# Fitting a nanobody to a DUF3795 protein

Let's begin with the surface the nanobody covers: a mostly helical patch, rich in aromatic and aliphatic side chains, on a DUF3795 domain-containing protein from Candidatus Cloacimonas sp.

Here is the target: MKKLISACGIDCSKCEAYIATINDDNDLRQKVAVEWSKRYQHQMSHAEINCNACQSEGIKFSWCAKCPIRACATAKGYRTCAECSDLPCDTNKFLYEVAPEALANLKELM

And here is the starting nanobody: QVQLVESGGGLVQAEGSLRLSCLVSGDIDPPYVMGWYRQAPGKQREFVARIFFLFPIKYADSVRGRFTISKDNSKKTLYLQMGSLQPEDTAVYYCRLLSINSYWGQGTQVTVSS

This is the structural model for those sequences.
């Protein structure tokens, strides 16, 4: 399906929390809750697995709601960091160390 | 301000196990990456494992299958469970939190005797 590029370049259309949300898929929410609870040793219920993607007005998963990269882009009136002449910058460059595909996504928008 | 404090290192015989802990003090908003690195005497610091919620956990080839990284967000603690330890695993182990700033712990010594 169509890519859904976040402010930092991550493709939200591939995120299982987003997929579960747009499809109202409680089986997938439960799968994600189990997997993420085990990975982070922190109990999550399926009811917490909600995210309408970085760019939307809807609910965002708690970590995405607090993201400083999203906050910076929004404050500058940008939809993504591809619109910023400073890319990559001190705020977002750490992400591209571990996820270079996110920067590639932004470059495709330029 | 964010601080990282490692613990759990020590002396252990080959084939033994240790669990390292890294306590995060302070608050930091996602996204951030947490991981473990190690430095053997006379060598460069090398990657061991990392955890980032949108991506599969990654391990260095030398530790895959023997080490397990995990995180307890309620305790603000990153763990490294090390099994089947070998003398080659002897190093100072460092916790790292990578965000807009990069934070390192002071390290904990792991010594594996044969």
């Amino acid at each position: 399906m169509k890519k859904l590029i976040s402010a930092c370049g991550i493709d939200c259309s591939k995120c299982e929390a987003y997929i579960a949300t747009i499809n109202d898929d409680n089986d997938l929410r439960q799968k994600v809750a189990v997997e993420w609870s085990k990975r982070y040793q922190h109990q999550m219920s399926h009811a917490e697995i909600n995210c309408n993607a970085c760019q939307s007005e809807g609910i965002k998963f708690s970590w995405c709601a607090k993201c400083p990269i999203r906050a910076c882009a929004t404050a500058k009136g940008y939809r993504t960091c591809a619109e910023c002449s400073d890319l990559p910058c001190d705020t977002n460059k750490f992400l591209y160390e571990v996820a270079p595909e996110a920067l590639a996504n932004l470059k495709e928008l330029m | 301000q964010v601080q990282l404090v490692e613990s759990g290192g020590g002396l252990v015989q080959a084939e033994g196990s240790l669990r390292l802990s890294c306590l995060v003090s302070g608050d930091i908003d996602p996204p951030y990456v947490m991981g473990w690195y190690r430095q053997a005497p006379g060598k460069q610091r090398e990657f061991v494992a990392r955890i980032f919620f949108l991506f599969p956990i990654k391990y260095a080839d030398s530790v895959r299958g023997r080490f397990t990284i995990s995180k307890d967000n309620s305790k603000k603690t990153l763990y490294l469970q090390m099994g089947s330890l070998q003398p080659e695993d002897t190093a100072v182990y460092y916790c790292r939190l990578l965000s807009i700033n990069s934070y390192w712990g002071q390290g904990t010594q792991v010594t594996v005797s044969s």

All structures and outcomes are computed rather than measured, with each effect resting on how a structure prediction rates the interface. Numbering is sequential along each chain, without an antibody scheme. Each mutant is made from, and compared with, the best design so far, which we call the parent.

## 1. Y32T, I57F and S99I

The first mutant has an edit in each binding loop, or CDR. The starting design has no reliable pose, so its contacts are unknown. Predicted affinity decreases. The mutant cannot be placed reliably either, leaving the result unexplained.

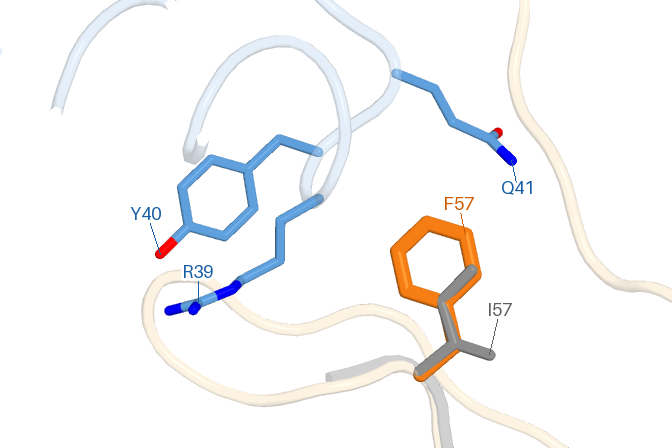
I57F near target Arg39, Tyr40 and Gln41, with the old binder laid onto the new pose (old side chain gray, new orange, target blue). Throughout, dashed lines are the polar contacts of just the one model drawn; some don't hold up in repeat predictions, and the text doesn't count them.

## 2. P30W and P31M

Next, two CDR1 prolines, their contacts unknown, become larger hydrophobic residues. This is a better predicted binder, and it becomes the parent. In the pose that emerges, Trp30 lies against target Cys67, Pro68 and Phe94, while Met31 grazes target Trp63. Added nonpolar surface may anchor the loop, though we cannot credit either edit alone.

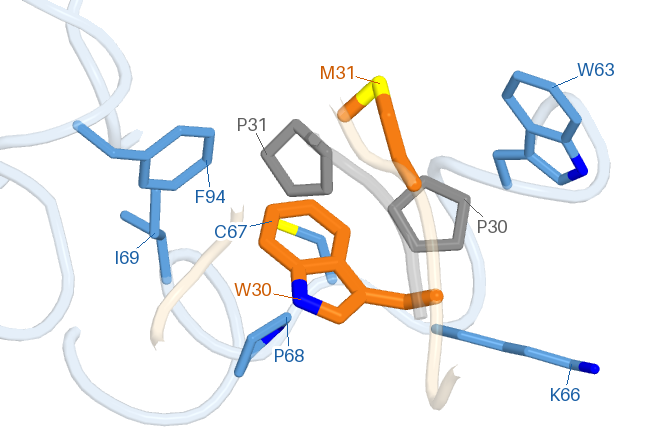
P30W and P31M with target Trp63, Cys67, Pro68 and Phe94.

## 3. W30L and F53V

Here we shrink that tryptophan along with CDR2's Phe53, which sits among target Trp36, Tyr40, Phe61 and Trp63 and makes backbone hydrogen bonds to Arg39 and Tyr40. Predicted affinity decreases, and the pose becomes uncertain. Smaller aliphatic groups may fill these sites less well than rings.

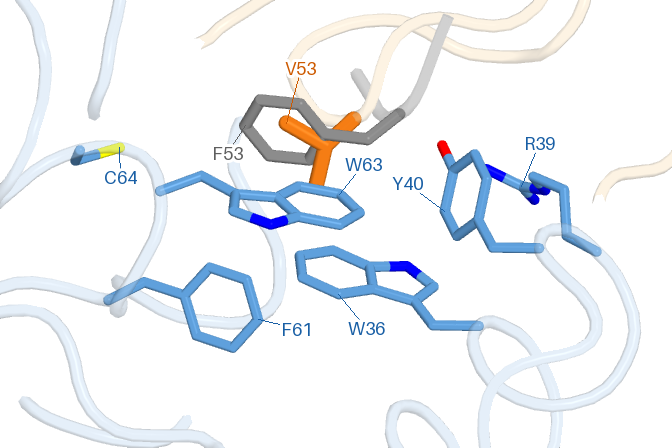
F53V with target Trp36, Tyr40, Phe61 and Trp63.

## 4. F53H and I100P

Now histidine replaces Phe53 at that aromatic cluster, and proline replaces CDR3's Ile100, which touches target Thr91. The result is a much poorer predicted binder, with no dependable pose to show which edit matters.

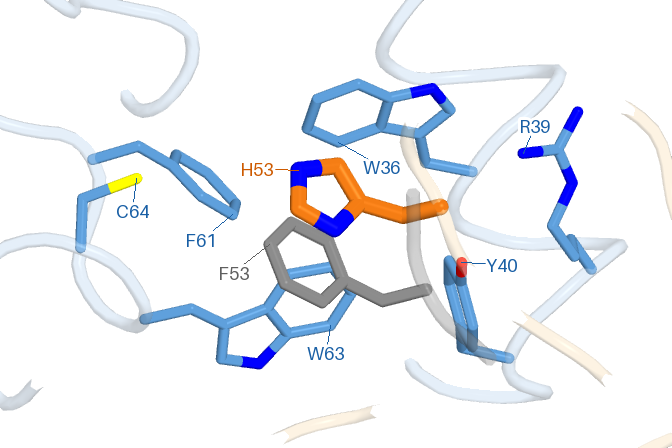
F53H with target Trp36, Tyr40, Phe61 and Trp63.

## 5. L54P and I100P

The same CDR3 edit comes with a proline for CDR2's Leu54, which contacts target Ile10 and makes a backbone hydrogen bond to Tyr40. Predicted affinity decreases, and placement is unclear. Proline restricts the backbone, perhaps unfavorably for this parent's loops.

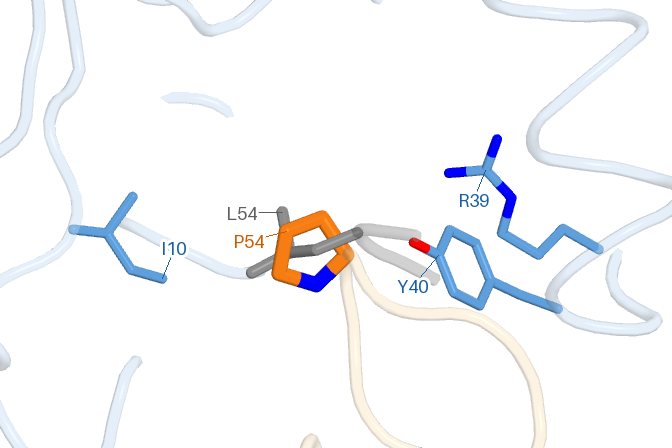
L54P with target Ile10, Arg39 and Tyr40.

## 6. F52G, L54A, F55L and S99R

In CDR2, Phe52 meets target Leu95 and Val98, Leu54 meets Ile10, and Phe55 touches Ala99 and makes a backbone hydrogen bond to Arg39. The binder's Ser99 brushes target Phe94. This mutant is a poorer predicted binder without a settled pose, plausibly because CDR2 gives up so much hydrophobic bulk.

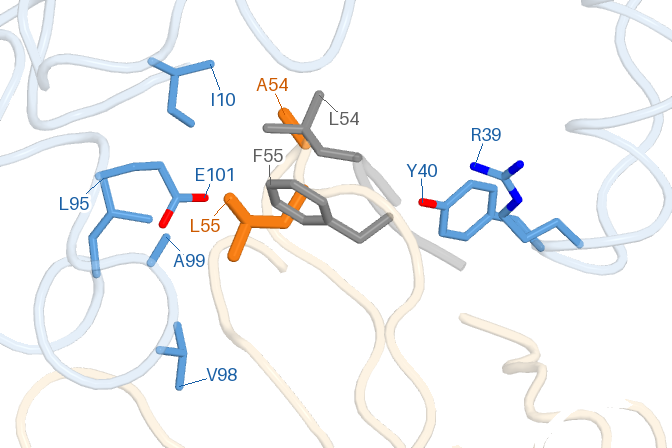
F55L and L54A with target Ile10, Arg39, Tyr40 and Ala99.

## 7. V33T, F52L, F53R and L98R

Binder Val33 and Phe52 share target Val98, Phe53 occupies the aromatic cluster, and binder Leu98 rests on target Phe94 and Glu97. Predicted affinity decreases sharply. No trustworthy pose remains, but putting charged arginines at largely nonpolar sites is a likely cost.

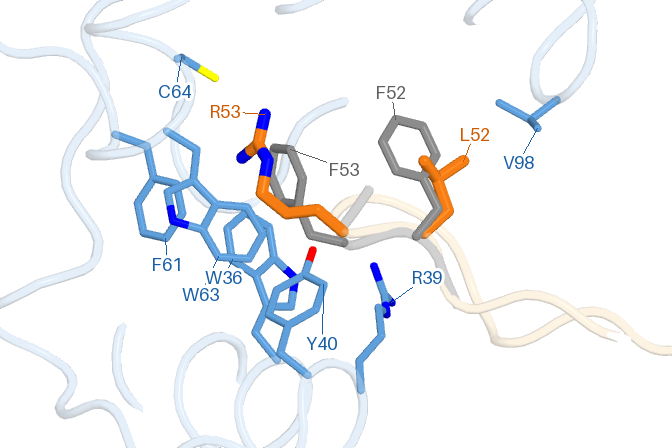
F53R and F52L, laid onto the parent's pose, with target Trp36, Tyr40, Trp63 and Val98.

## 8. W30P, F53H and L54P

These edits alter the residues facing target Pro68, the aromatic cluster and Ile10, respectively. We get a poorer predicted binder whose position is unresolved. This parent may depend on Trp30's broad surface.

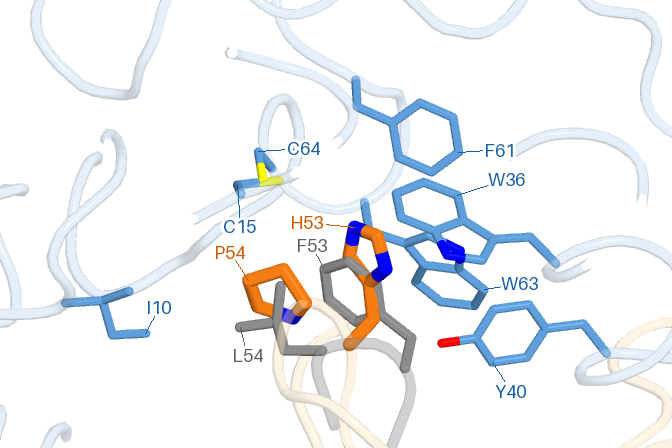
F53H and L54P with target Ile10, Cys15, Trp36 and Trp63.

## 9. F53H, L54P and I100P

Take the same CDR2 pair, keep Trp30, and change Ile100 beside target Thr91. Predicted affinity decreases, again without a reliable pose. Keeping the tryptophan is therefore not enough to make this combination favorable.

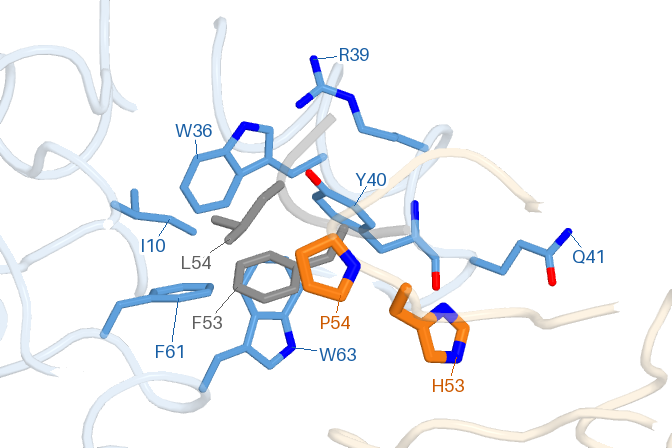
F53H and L54P with target Ile10, Trp36, Tyr40 and Phe61.

## 10. F53H, L54P and F55L

This time the pair comes with leucine for Phe55, the neighbor of target Arg39 and Ala99. Predicted affinity increases greatly, and all three edits go forward.

His53 stays in the aromatic cluster and hydrogen-bonds to target Tyr40, while Pro54 and Leu55 both contact target Ile10. Binder Met31 gains target Pro68 and Ile69, although binder Phe52 loses Val98. Histidine offers both a flat ring and polar atoms, which may suit this site. Since the pair fares worse in mutants 8 and 9, its benefit seems to depend on Leu55, on retaining both Trp30 and Ile100, or on all three.

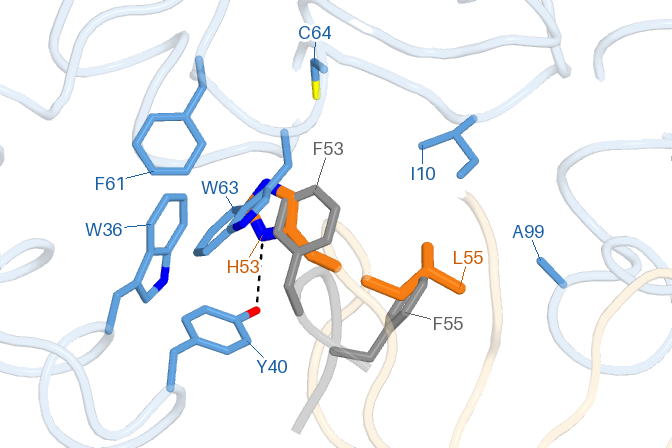
F53H and F55L with target Ile10, Trp36, Tyr40, Trp63 and Ala99.

## 11. M31F, I57Y and I100N

In our new parent, Met31 nestles against target Cys67, Pro68 and Ile69, Ile57 contacts Arg39, and Ile100 skims Asp90 and Phe94. The mutant is a far poorer predicted binder and has no clear pose. The new rings may be too bulky for their sites.

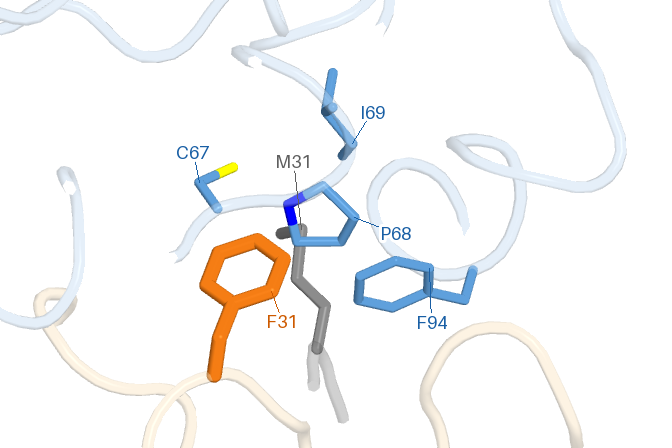
M31F with target Cys67, Pro68, Ile69 and Phe94.

## 12. D29P, W30P, I100P and S102D

Binder Asp29 and Ser102 have no lasting contacts, Trp30 lies on target Lys66 and Pro68, and Ile100 is only lightly engaged. Predicted affinity increases, making this the parent.

Pro30 keeps target Pro68, and Pro100 settles against target Thr91 and Phe94. Pro29 and Asp102 find no steady partner, and hydrogen bonds from binder His53 to Tyr40 and binder Lys71 to Gln41 disappear. Closer CDR3 packing may compensate. Notice that W30P and I100P both appear earlier in poorer predicted binders; the revised CDR2, with Leu55, may be what accommodates them.

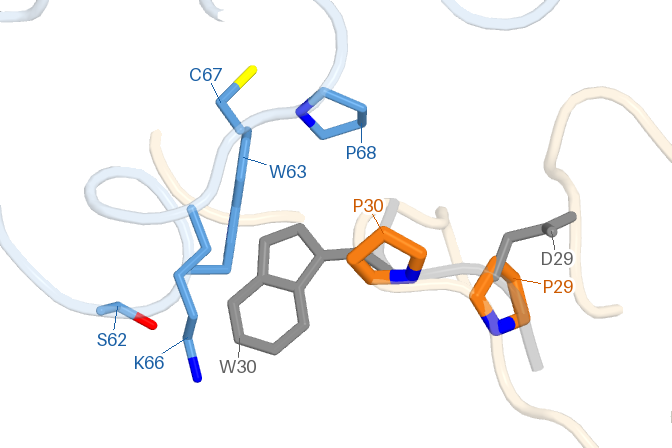
W30P and D29P with target Trp63, Lys66 and Pro68.

## 13. M31L and L55G

Met31 now reaches target Trp63, Pro68, Ile69, Phe94 and Leu95, while Leu55 covers Ile10. We see a large decrease in predicted affinity and lose the defined pose. Branched leucine may fit less well than flexible methionine, and glycine has no side chain to offer Ile10.

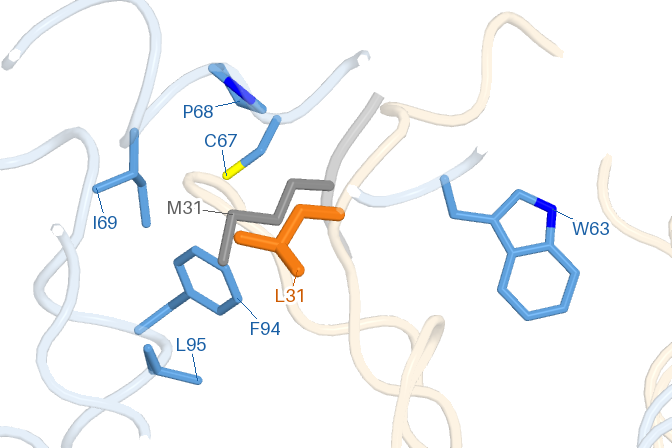
M31L with target Trp63, Pro68, Ile69, Phe94 and Leu95.

## 14. Y32N, P54F and P100D

Tyr32 grazes target Phe94, Pro54 contacts Ile10 and Cys15, and Pro100 rests on Thr91 and Phe94. This is a poorer predicted binder. Phe54 adds target Trp36 and Trp63, but binder His53 loses Trp36 and Met31 loses Ile69 and Phe94. Asn32 has no steady contact, and Asp100 only brushes target Asp90 and Phe94. The larger ring may displace its neighbors, and the aspartates may repel each other.

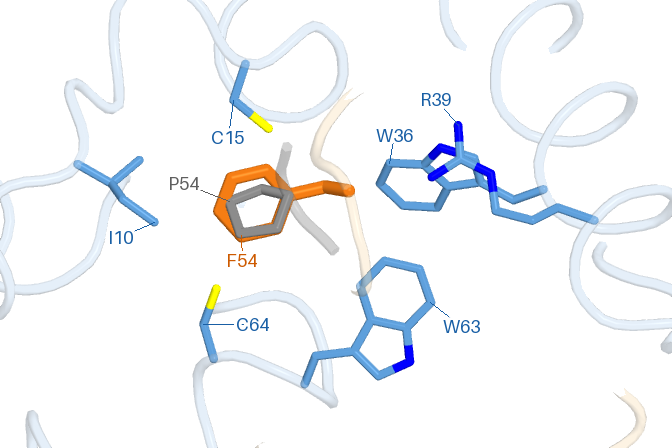
P54F with target Ile10, Cys15, Trp36 and Trp63.

## 15. R50M, H53Y and P100N

Arg50 contacts target Val98, and Pro100 meets Thr91 and Phe94. His53 lies against target Trp36 and Phe61, with a backbone hydrogen bond to Trp63. Predicted affinity decreases steeply. Met50 keeps Val98, and Tyr53 extends its packing to Trp63 and Cys64 but lacks the hydrogen bond. Asn100 just reaches target Asp90. The lost bond and CDR3 packing may outweigh the gains, though the contacts hardly explain so large a drop.

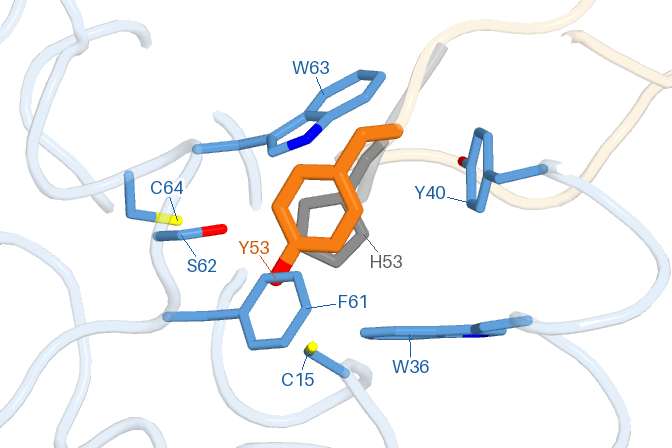
H53Y with target Trp36, Phe61, Trp63 and Cys64.

## 16. I57V, L98I and S99T

Ile57 touches target Arg39, Leu98 spans Phe94 and Glu97, and Ser99 skims Phe94. These conservative edits give a poorer predicted binder. Val57 and Thr99 keep those partners, but Ile98 loses Glu97, and framework Ser70 and Tyr79 lose target Gln41. Branching near the CDR3 backbone may shift the fit.

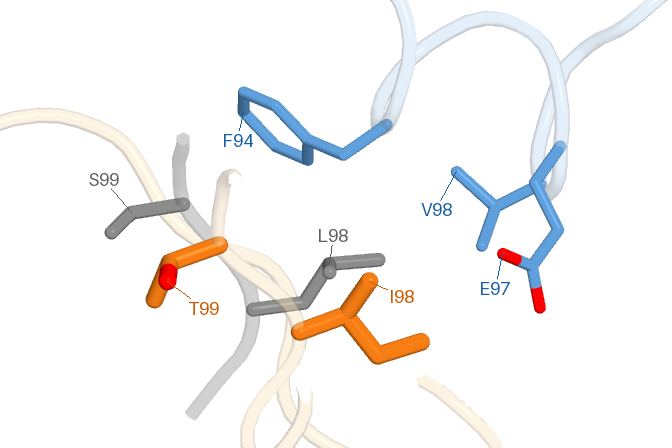
L98I and S99T with target Phe94, Glu97 and Val98.

## 17. P30F and L98M

Pro30 sits on target Pro68, and Leu98 on Phe94 and Glu97. Predicted affinity decreases. Yet Phe30 adds target Lys66, Met98 adds Val98, and binder His53 regains its bond to Tyr40, so the contacts do not account for the result.

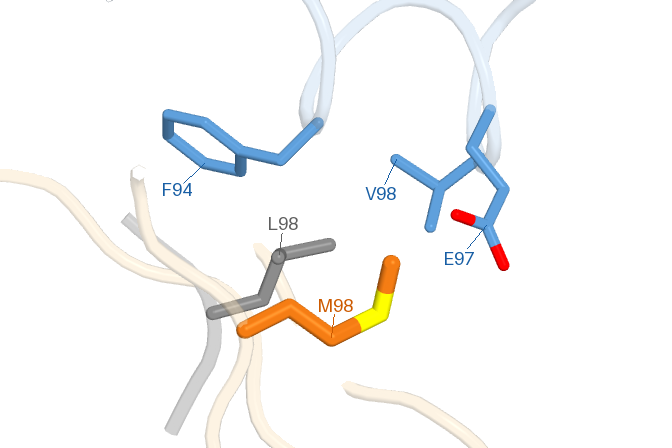
L98M with target Phe94, Glu97 and Val98.

## What this target wants

The best design is mutant 12, a far better predicted binder than the start. It carries D29P, P31M, F53H, L54P, F55L, I100P and S102D, with position 30 back at proline.

Here is its sequence: QVQLVESGGGLVQAEGSLRLSCLVSGDIPPMYVMGWYRQAPGKQREFVARIFHPLPIKYADSVRGRFTISKDNSKKTLYLQMGSLQPEDTAVYYCRLLSPNDYWGQGTQVTVSS

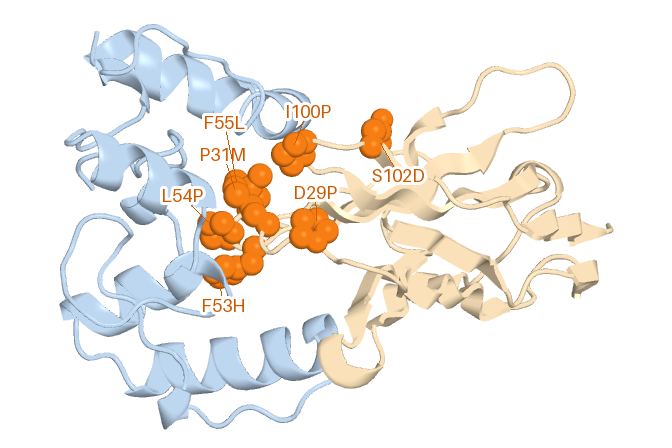
The final complex, with the target pale blue, the binder pale orange and side chains that differ from the start as orange spheres.

The predictions favor close, mostly nonpolar packing from all three loops. In CDR1, that means flexible Met31 in the hydrophobic patch around target Ile69 and Phe94, with Pro30 on Pro68. In CDR2, it means aromatic Phe52 against target Trp63 and Leu95, a compact His53 ring beside Trp36 and Phe61, and Pro54 and Leu55 over Ile10. In CDR3, Leu98 and Pro100 cover target Phe94, while the unedited Arg96 forms a salt bridge with target Glu97. The framework adds contacts along target Arg39 to Gln41.

The predictions disfavor mutants that strip CDR2 side chains, put arginine at 53 and 98, replace Met31, or make position 100 polar. Larger rings can add contacts without raising predicted affinity. Because every mutant combines edits, these preferences belong to combinations: an edit disfavored in one setting can be part of a better predicted binder in another.